The binder, a nanobody, covered a largely helical face of a carrier domain-containing protein from Eubacteriales. That face had a hydrophobic middle of methionine, isoleucine and aromatic side chains, bordered by acidic residues and a stretch of loop.

Target sequence: MNTFVLDFIEKNNLVKINSIDESLFLKGKIQQSFFMYLIIEIEDKYGISFEDEELVIENFDTIQLIESMVICKLEKS

Starting nanobody: QVQLQESGGGLVQAGGSLRLSCAASGRTFGGDSMAWFRQTPGKEREFVAAILGRRGSTLYADSVKGRLTISRGNAKNTVSLQMNVLKPDDTAVYYCAAIRKRSDGRDDYWGQGTQVTVSS

Backbone model:
Amino acid sequence: MNTFVLDFIEKNNLVKINSIDESLFLKGKIQQSFFMYLIIEIEDKYGISFEDEELVIENFDTIQLIESMVICKLEKS
Amino acid sequence: QVQLQESGGGLVQAGGSLRLSCAASGRTFGGDSMAWFRQTPGKEREFVAAILGRRGSTLYADSVKGRLTISRGNAKNTVSLQMNVLKPDDTAVYYCAAIRKRSDGRDDYWGQGTQVTVSS
């Protein structure tokens, strides 16, 4: 589990995430406007850049999906 | 310091188009994230679109996808929102924002807003 992403989300939304498969955005736990802030933080933290086609909120809707997106970008660098 | 000034709002019939512009003073948009939000009375501000960082990747709210387009203008200090196929539900005050990284603990910069009214 990526502790940076989990801590960032919990701190900035004052929520507890109960599993890595829990929906973050699509079921309304977190406001969809936060997605923009999440991408900014991830790109800065890891030095990566997502393509427009990858920046679909469904691709980032769980901790597990977010970690997969980050790992994929890091492996291609 | 960044100051933001929106323009281009107005009254338009449903199905029509408007182009909003936002001019920033004190910095260029080349490496900065910029966004558009909107607000109707009695509701919280709603995310509309963003253009992120140096690369300029774009994000859109589902409700506006395919109808609204965010872009950087001809001048580096301008961001625009092209609004097509407008609906009465798009009626709101539209705000331009300069978005700062949350881990820095700093507030975003906001413009004063421009009214868009879509009549049926």
């Amino acid at each position: 589990m990526n502790t940076f992403v989990l801590d960032f989300i919990e701190k900035n939304n004052l929520v507890k995430i109960n599993s890595i498969d829990e929906s973050l955005f699509l079921k309304g736990k977190i406001q969809q406007s936060f997605f923009m802030y999440l991408i900014i933080e991830i790109e800065d933290k890891y030095g990566i850049s997502f393509e427009d086609e990858e920046l679909v909120i469904e691709n980032f809707d769980t901790i597990q999906l977010i970690e997969s997106m980050v790992i994929c970008k890091l492996e291609k660098s | 310091q960044v100051q933001l000034q929106e323009s281009g709002g107005g009254l338009v019939q449903a199905g029509g188009s408007l182009r909003l512009s936002c001019a920033a003073s004190g910095r260029t948009f080349g490496g900065d994230s910029m966004a558009w939000f909107r607000q109707t009375p009695g509701k919280e501000r709603e995310f509309v679109a963003a253009i992120l960082g140096r690369r300029g990747s774009t994000l859109y709210a589902d409700s506006v996808k395919g109808r609204l387009t965010i872009s950087r203008g001809n001048a580096k200090n301008t961001v625009s929102l092209q609004m097509n196929v407008l609906k009465p539900d798009d009626t709101a005050v539209y705000y331009c924002a300069a978005i700062r990284k949350r881990s820095d603990g700093r507030d975003d910069y906001w413009g004063q807003g421009t009214q868009v009214t879509v009549s049926s």

Every structure and change in binding described here was computed, not measured. Residues are numbered sequentially along each chain, with no antibody numbering scheme. All substitutions were in the binder, and each mutant was made from and compared with the incumbent, the best design up to that point.

The first mutant combined L to M at position 52, in CDR2, with K to Y at position 101, in CDR3. L52 had rested on target I39 and I40, and K101 had formed a salt bridge with target D44. The complex was predicted to form far less readily, and no reliable pose emerged. Losing a positive charge beside an acidic patch may have hurt, but the two effects could not be separated.

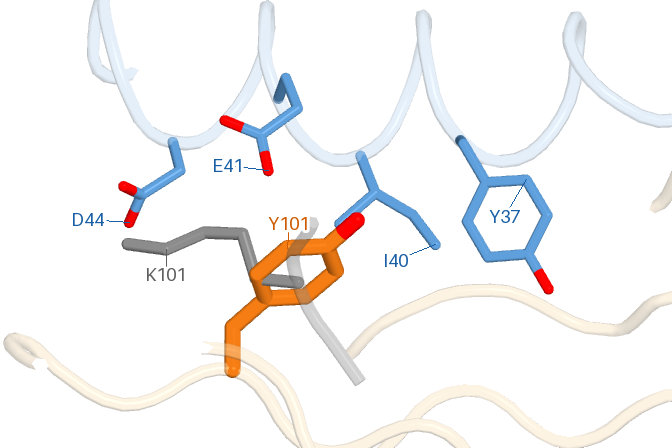
K to Y at position 101, overlaid on the earlier pose near target Y37, I40, E41 and D44, with the old side chain gray, the new one orange and target residues blue. In every panel, a dashed line is a polar contact in that particular model; some don't hold up in repeat predictions, and the text doesn't count them.

Next came R to W at position 55, in CDR2, and S to Y at position 103, in CDR3. R55 had paired with target E51, while S103 had hydrogen-bonded to target E41. The pair greatly weakened predicted binding and left the placement uncertain. Large aromatics were probably poor replacements for polar partners of these carboxylates.

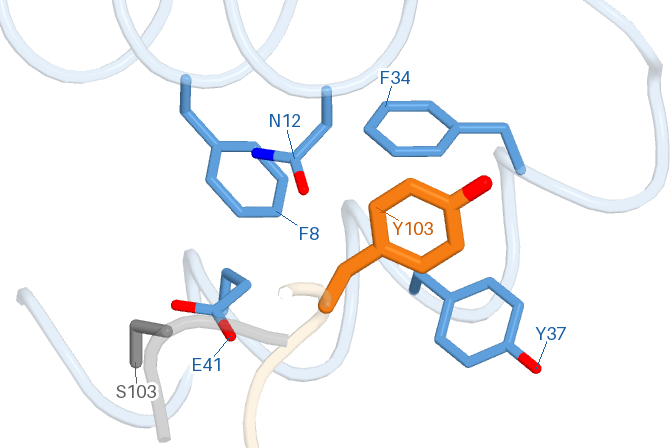
S to Y at position 103, overlaid on the earlier pose near target F8, N12, Y37 and E41.

R to P at position 55 was tried with L to E at position 59, also in CDR2. The arginine had bridged to target E51, and the leucine had lain against target F35, M36 and L55. With these in place, modelled binding was far weaker than the incumbent's, with no dependable pose. Proline could not keep the salt bridge, and glutamate brought charge to a hydrophobic patch; either could have been responsible.

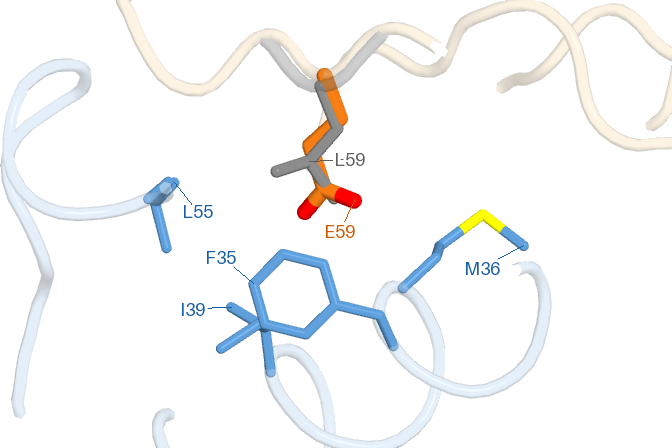
L to E at position 59, overlaid on the earlier pose near target F35, M36, I39 and L55.

D to E at position 108 lengthened a CDR3 side chain that had touched and hydrogen-bonded to target Y37. The complex was predicted to form more readily, and this mutant became the incumbent. E108 kept both interactions. Binder K101 gained a salt bridge to target E41, and binder R106 settled against Y37 as binder I99 and R102 left it. The longer acid may have allowed CDR3 to seat more favorably.

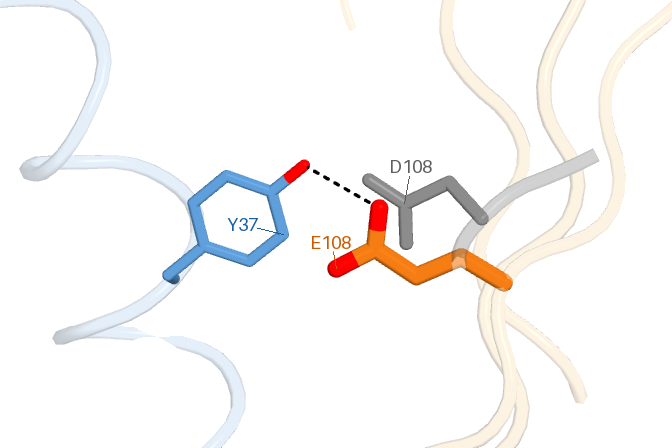
D to E at position 108, beside target Y37.

L to P at position 52 was paired with R to N at position 55. L52 had contacted target I39 and I40, and R55 had lain along target S49 and bridged to E51. The substitutions weakened predicted binding. P52 reached only I39, while N55 stayed on S49 but traded the salt bridge for a hydrogen bond to the backbone of target F50. Reduced hydrophobic cover and the missing charge were both plausible costs.

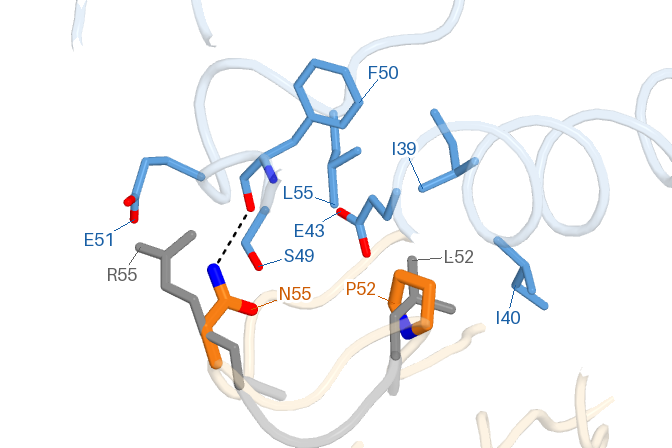
L to P at position 52 and R to N at position 55, near target I39, I40, S49, F50 and E51.

Another mutant carried F to I at position 29, in CDR1, and R to F at position 106. F29 had made no lasting contact, and R106 had leaned on target Y37. Computed binding was about the same as for the incumbent, which was retained. I29 also stayed clear of the target. F106 spread over target F8, Y37 and I40, though binder I99 shifted from I40 to Y37, so the extra packing may have been partly an exchange.

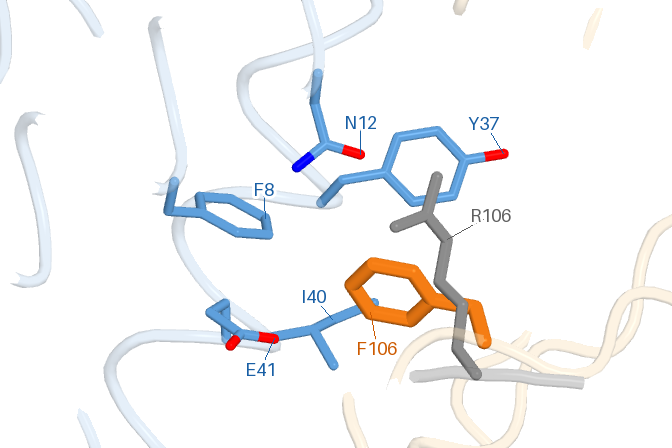
R to F at position 106, near target F8, Y37 and I40.

L to F at position 52 came with S to H at position 57, both in CDR2. The leucine had covered target I39 and I40, and the serine had hydrogen-bonded to the backbone of target F50. The complex was expected to form less readily. F52 lay on target M36 and I39, H57 met target L55 in place of the backbone bond, and binder T58 lost a hydrogen bond to target D52. The two larger rings may have crowded each other.

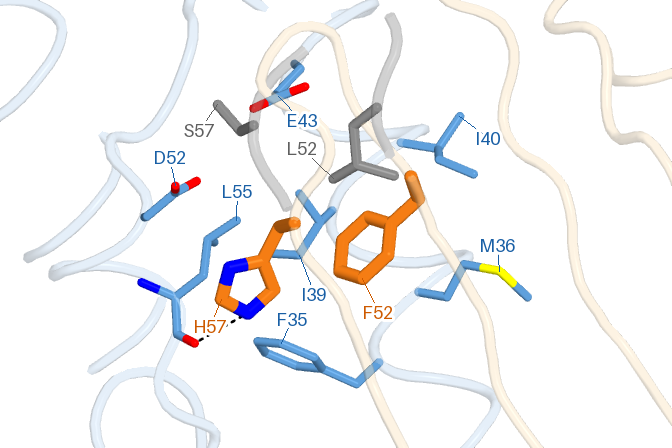
L to F at position 52 and S to H at position 57, near target M36, I39, D52 and L55.

E to V at position 108 replaced the acid that had packed against and hydrogen-bonded to target Y37. This substitution sharply weakened predicted binding, and no trustworthy pose remained. Valine's short, nonpolar side chain cannot accept a hydrogen bond, which suggested that the bond made by both aspartate and glutamate was important.

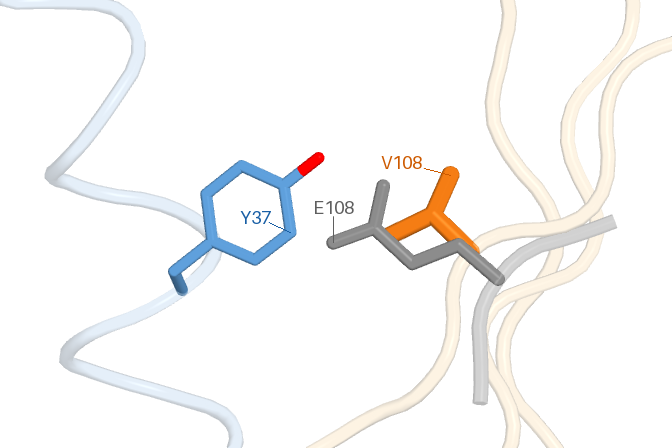
E to V at position 108, overlaid on the earlier pose beside target Y37.

S to G at position 57 removed the side chain of a residue that had bonded to the backbone of target F50. Modelled binding stayed level with the incumbent's, and the glycine was not kept. G57 only grazed target D52 and L55. Binder R54 gained contact with target G47, while binder L52 left target I39. The serine's hydrogen bond appeared dispensable.

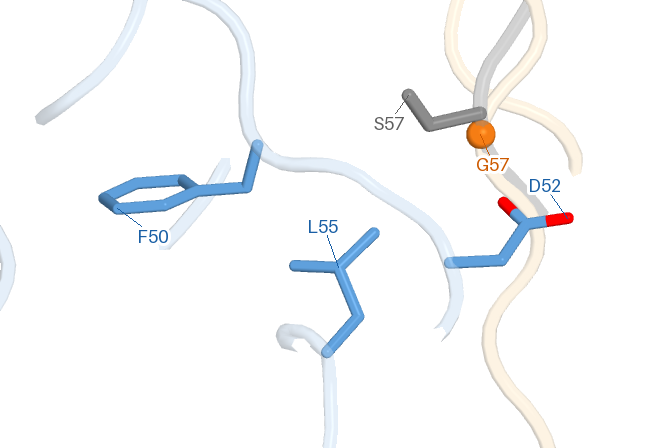
S to G at position 57, near target F50, D52 and L55.

R to F at position 106 was then made alone, at the residue resting on target Y37. The complex was predicted to form about as readily as before, so the arginine stayed. F106 again touched target F8, Y37 and I40, and this time binder I99 kept its hold on I40. The contacts did not explain why broader packing brought no gain.

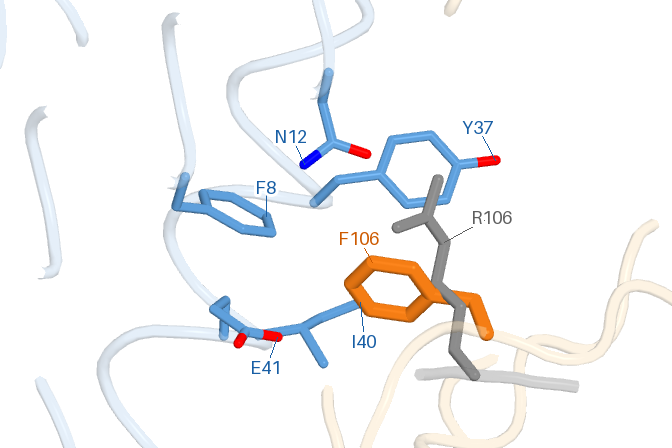
R to F at position 106, with target F8, N12, Y37, I40 and E41.

T to K at position 58 altered a CDR2 residue that had bonded to target D52 through both backbone and side chain. It left predicted binding essentially unchanged and was not adopted. K58 kept the backbone bond but formed no salt bridge, suggesting that the main chain did the useful work here.

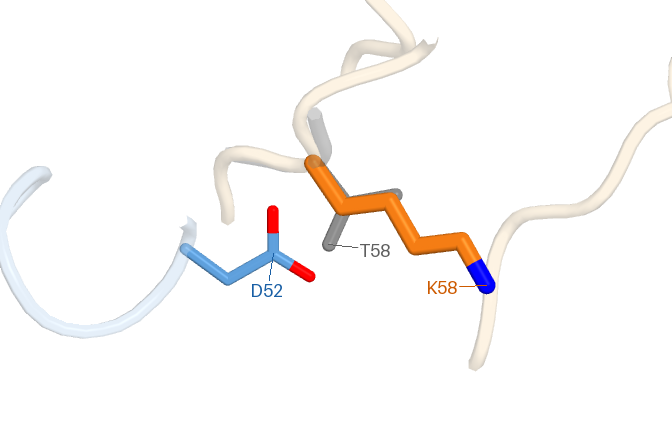
T to K at position 58, beside target D52.

S to F at position 33, in CDR1, was combined with R to Q at position 55. Binder S33 had sat against target I40, and R55 had contacted target S49 and E51. With this pair, computed binding was much weaker than the incumbent's. The pose shifted: F33 occupied target M36, I39, I40 and L55, binder L52 moved off both isoleucines, and binder F37 lost M36. Q55 merely brushed target D52. The new ring seemed to displace existing packing, although the lost salt bridge could also have contributed.

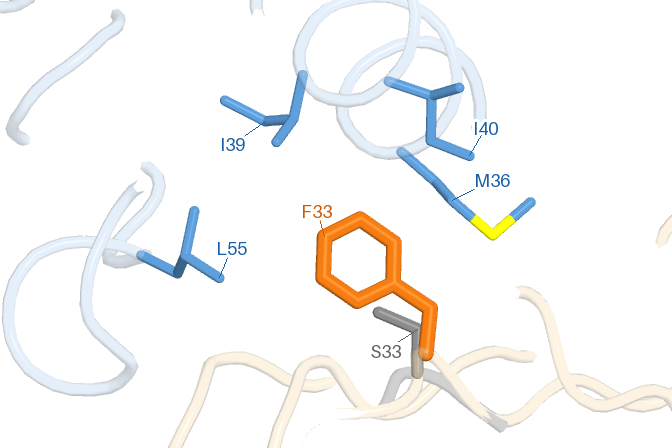
S to F at position 33, with the old binder overlaid on the new pose near target M36, I39, I40 and L55.

R to G at position 106 took away the side chain lying on target Y37. The complex was expected to form as readily as the incumbent's, and the glycine was set aside. G106 made no steady contact, but binder I99 returned to Y37 and binder R102 took over the salt bridge to target E41 from K101. Neighboring residues apparently compensated.

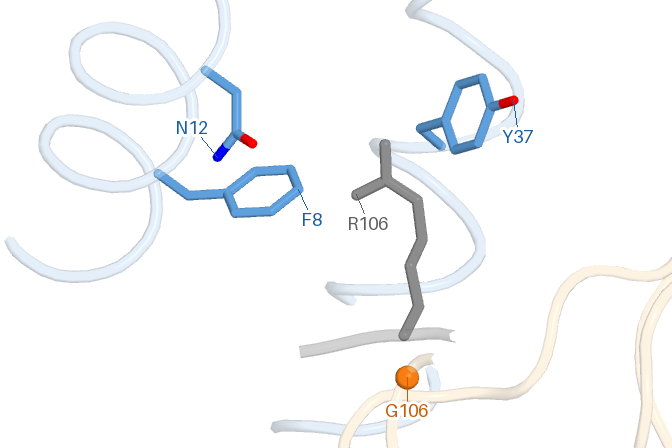
R to G at position 106, near target F8, N12 and Y37.

K to R at position 101 kept the charge of a residue that had packed along target I40, E41 and D44 and bridged to E41. The substitution weakened predicted binding. R101 formed salt bridges with both E41 and D44, yet no longer packed on I40 or E41. The slimmer lysine may have fitted this site better, whatever the extra ion pair offered.

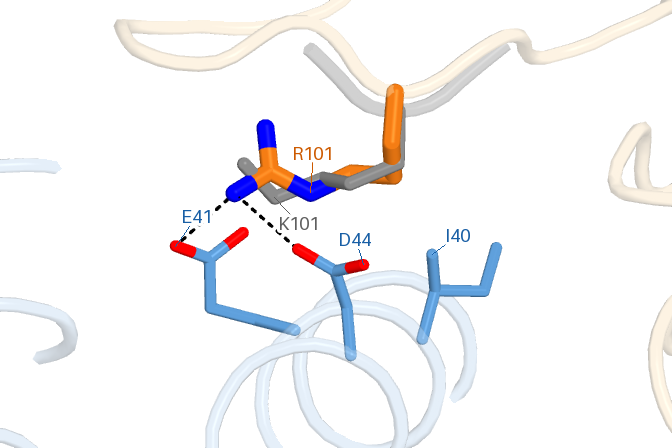
K to R at position 101, near target I40, E41 and D44.

L to M at position 52 returned, now with I to L at position 99, in CDR3. L52 had contacted target I39 and I40, and I99 had contacted target M36 and I40. Modelled binding was far weaker than for the incumbent, and the binder could not be placed with confidence. Both substitutions preserved hydrophobicity, so shape probably mattered. Methionine had now featured in two large drops, though never alone.

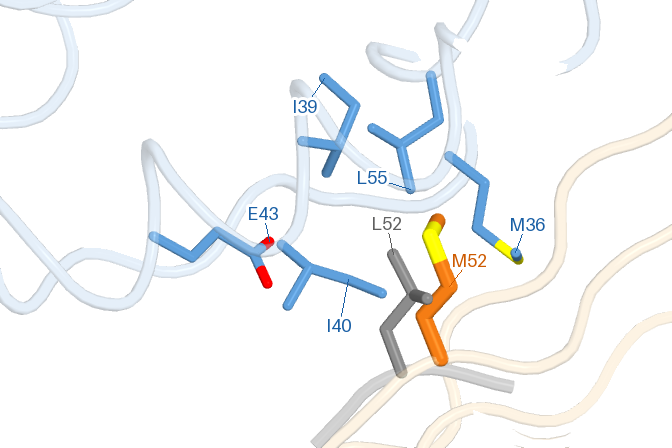
L to M at position 52, near target M36, I39, I40, E43 and L55.

L to F at position 52 was next paired with R to K at position 55. The old residues had covered target I39 and I40 and, further along, target S49 and E51. The complex was predicted to form more readily, making this mutant the incumbent. F52 spanned target M36, I39, I40 and L55, while K55 kept the salt bridge to E51 and also packed against it. Binder R54 gained contacts with target E43 and G47, though binder T58 lost its side-chain bond to target D52. Fuller hydrophobic cover with the charge preserved was a likely reason. Given the earlier result with H57, any benefit of F52 seemed to depend on its neighbors.

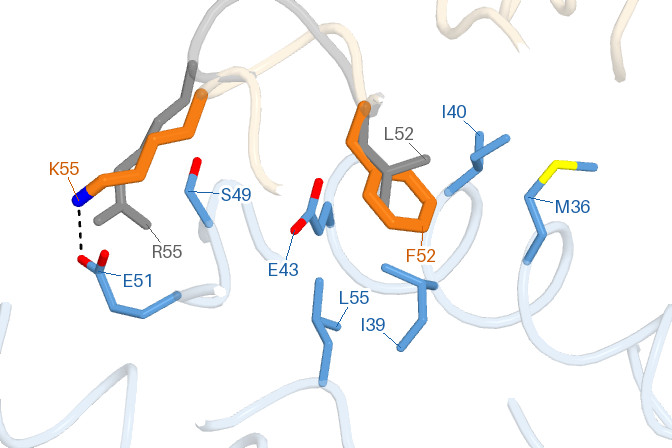
L to F at position 52 and R to K at position 55, near target M36, I39, I40, S49, E51 and L55.

R to F at position 106 was repeated on this new background, where the arginine still touched target Y37. It left predicted binding about where it was and was not carried forward. F106 once more reached target F8, Y37 and I40, reinforcing the impression that packing at this edge counted for little.

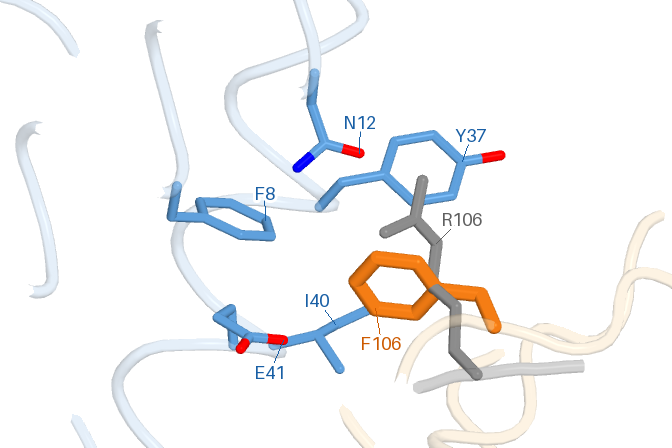
R to F at position 106, alongside target F8, Y37, I40 and E41.

G to R at position 53 was combined with L to F at position 59, both in CDR2. G53 had made no persistent contact, and L59 had rested on target F35 and M36. With both in place, computed binding was stronger, and the mutant replaced the incumbent. R53 formed a salt bridge with target D44, while F59 lay against target F35, L55 and I57. The added charge suited the acidic rim and the ring suited the hydrophobic patch, but neither was tested separately.

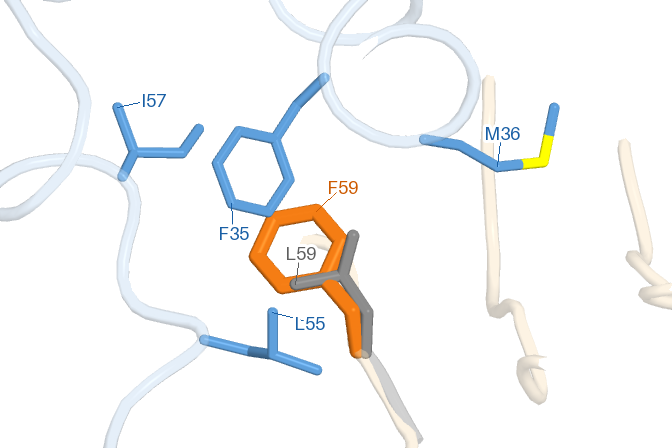
L to F at position 59, near target F35, M36, L55 and I57.

I to V at position 99 shortened a side chain that had touched target M36 and I40. The complex was predicted to form about as readily, so the isoleucine stayed. V99 held only I40, but binder A35 picked up M36, perhaps making up for the missing methyl group.

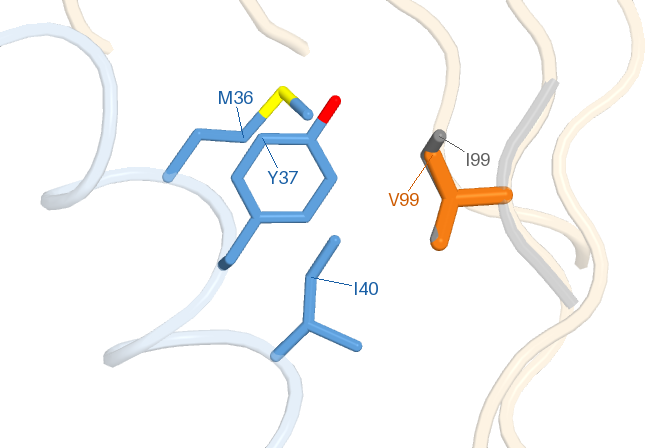
I to V at position 99, near target M36, Y37 and I40.

The best design overall carried L to F at position 52, G to R at position 53, R to K at position 55, L to F at position 59 and D to E at position 108. It was predicted to bind far better than the starting nanobody, with a confidently modelled interface.

Final sequence: QVQLQESGGGLVQAGGSLRLSCAASGRTFGGDSMAWFRQTPGKEREFVAAIFRRKGSTFYADSVKGRLTISRGNAKNTVSLQMNVLKPDDTAVYYCAAIRKRSDGRDEYWGQGTQVTVSS

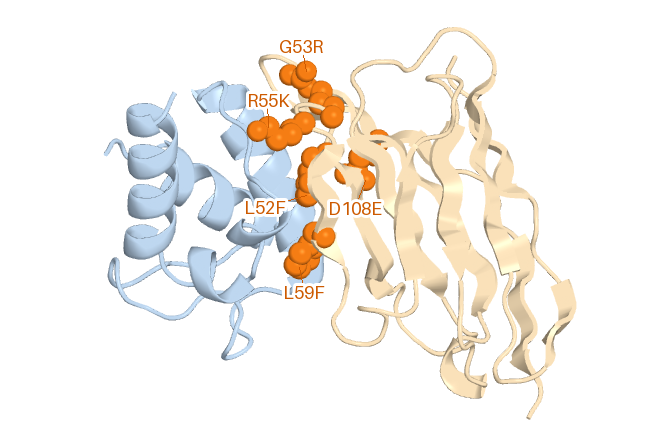
The final complex, with the target pale blue, the binder pale orange and side chains differing from the start as orange spheres.

The predictions favored well-fitted hydrophobic cover over target F35, M36, I39, I40, L55 and I57. Phenylalanines at binder positions 52 and 59 supplied much of it, along with isoleucine or valine at 99 and framework F37 and F47 on M36. Around the acidic rim they favored positive charge: lysine rather than arginine at binder position 101 for target E41, a basic residue at 55 for E51, and possibly arginine at 53 for D44. Target Y37 called for an acid at binder position 108, preferably glutamate. Binder position 106 tolerated very different residues, position 58 seemed to need mainly its backbone, and position 57 accepted serine or glycine.

The clearest substitutions to avoid were valine at binder position 108 and arginine at 101, each of which lowered predicted binding alone. Evidence from paired substitutions also argued, less firmly, against removing the charge at 55 or 101, methionine or proline at 52, an acid at 59, leucine at 99, and bulky rings at 33, 57 or 103.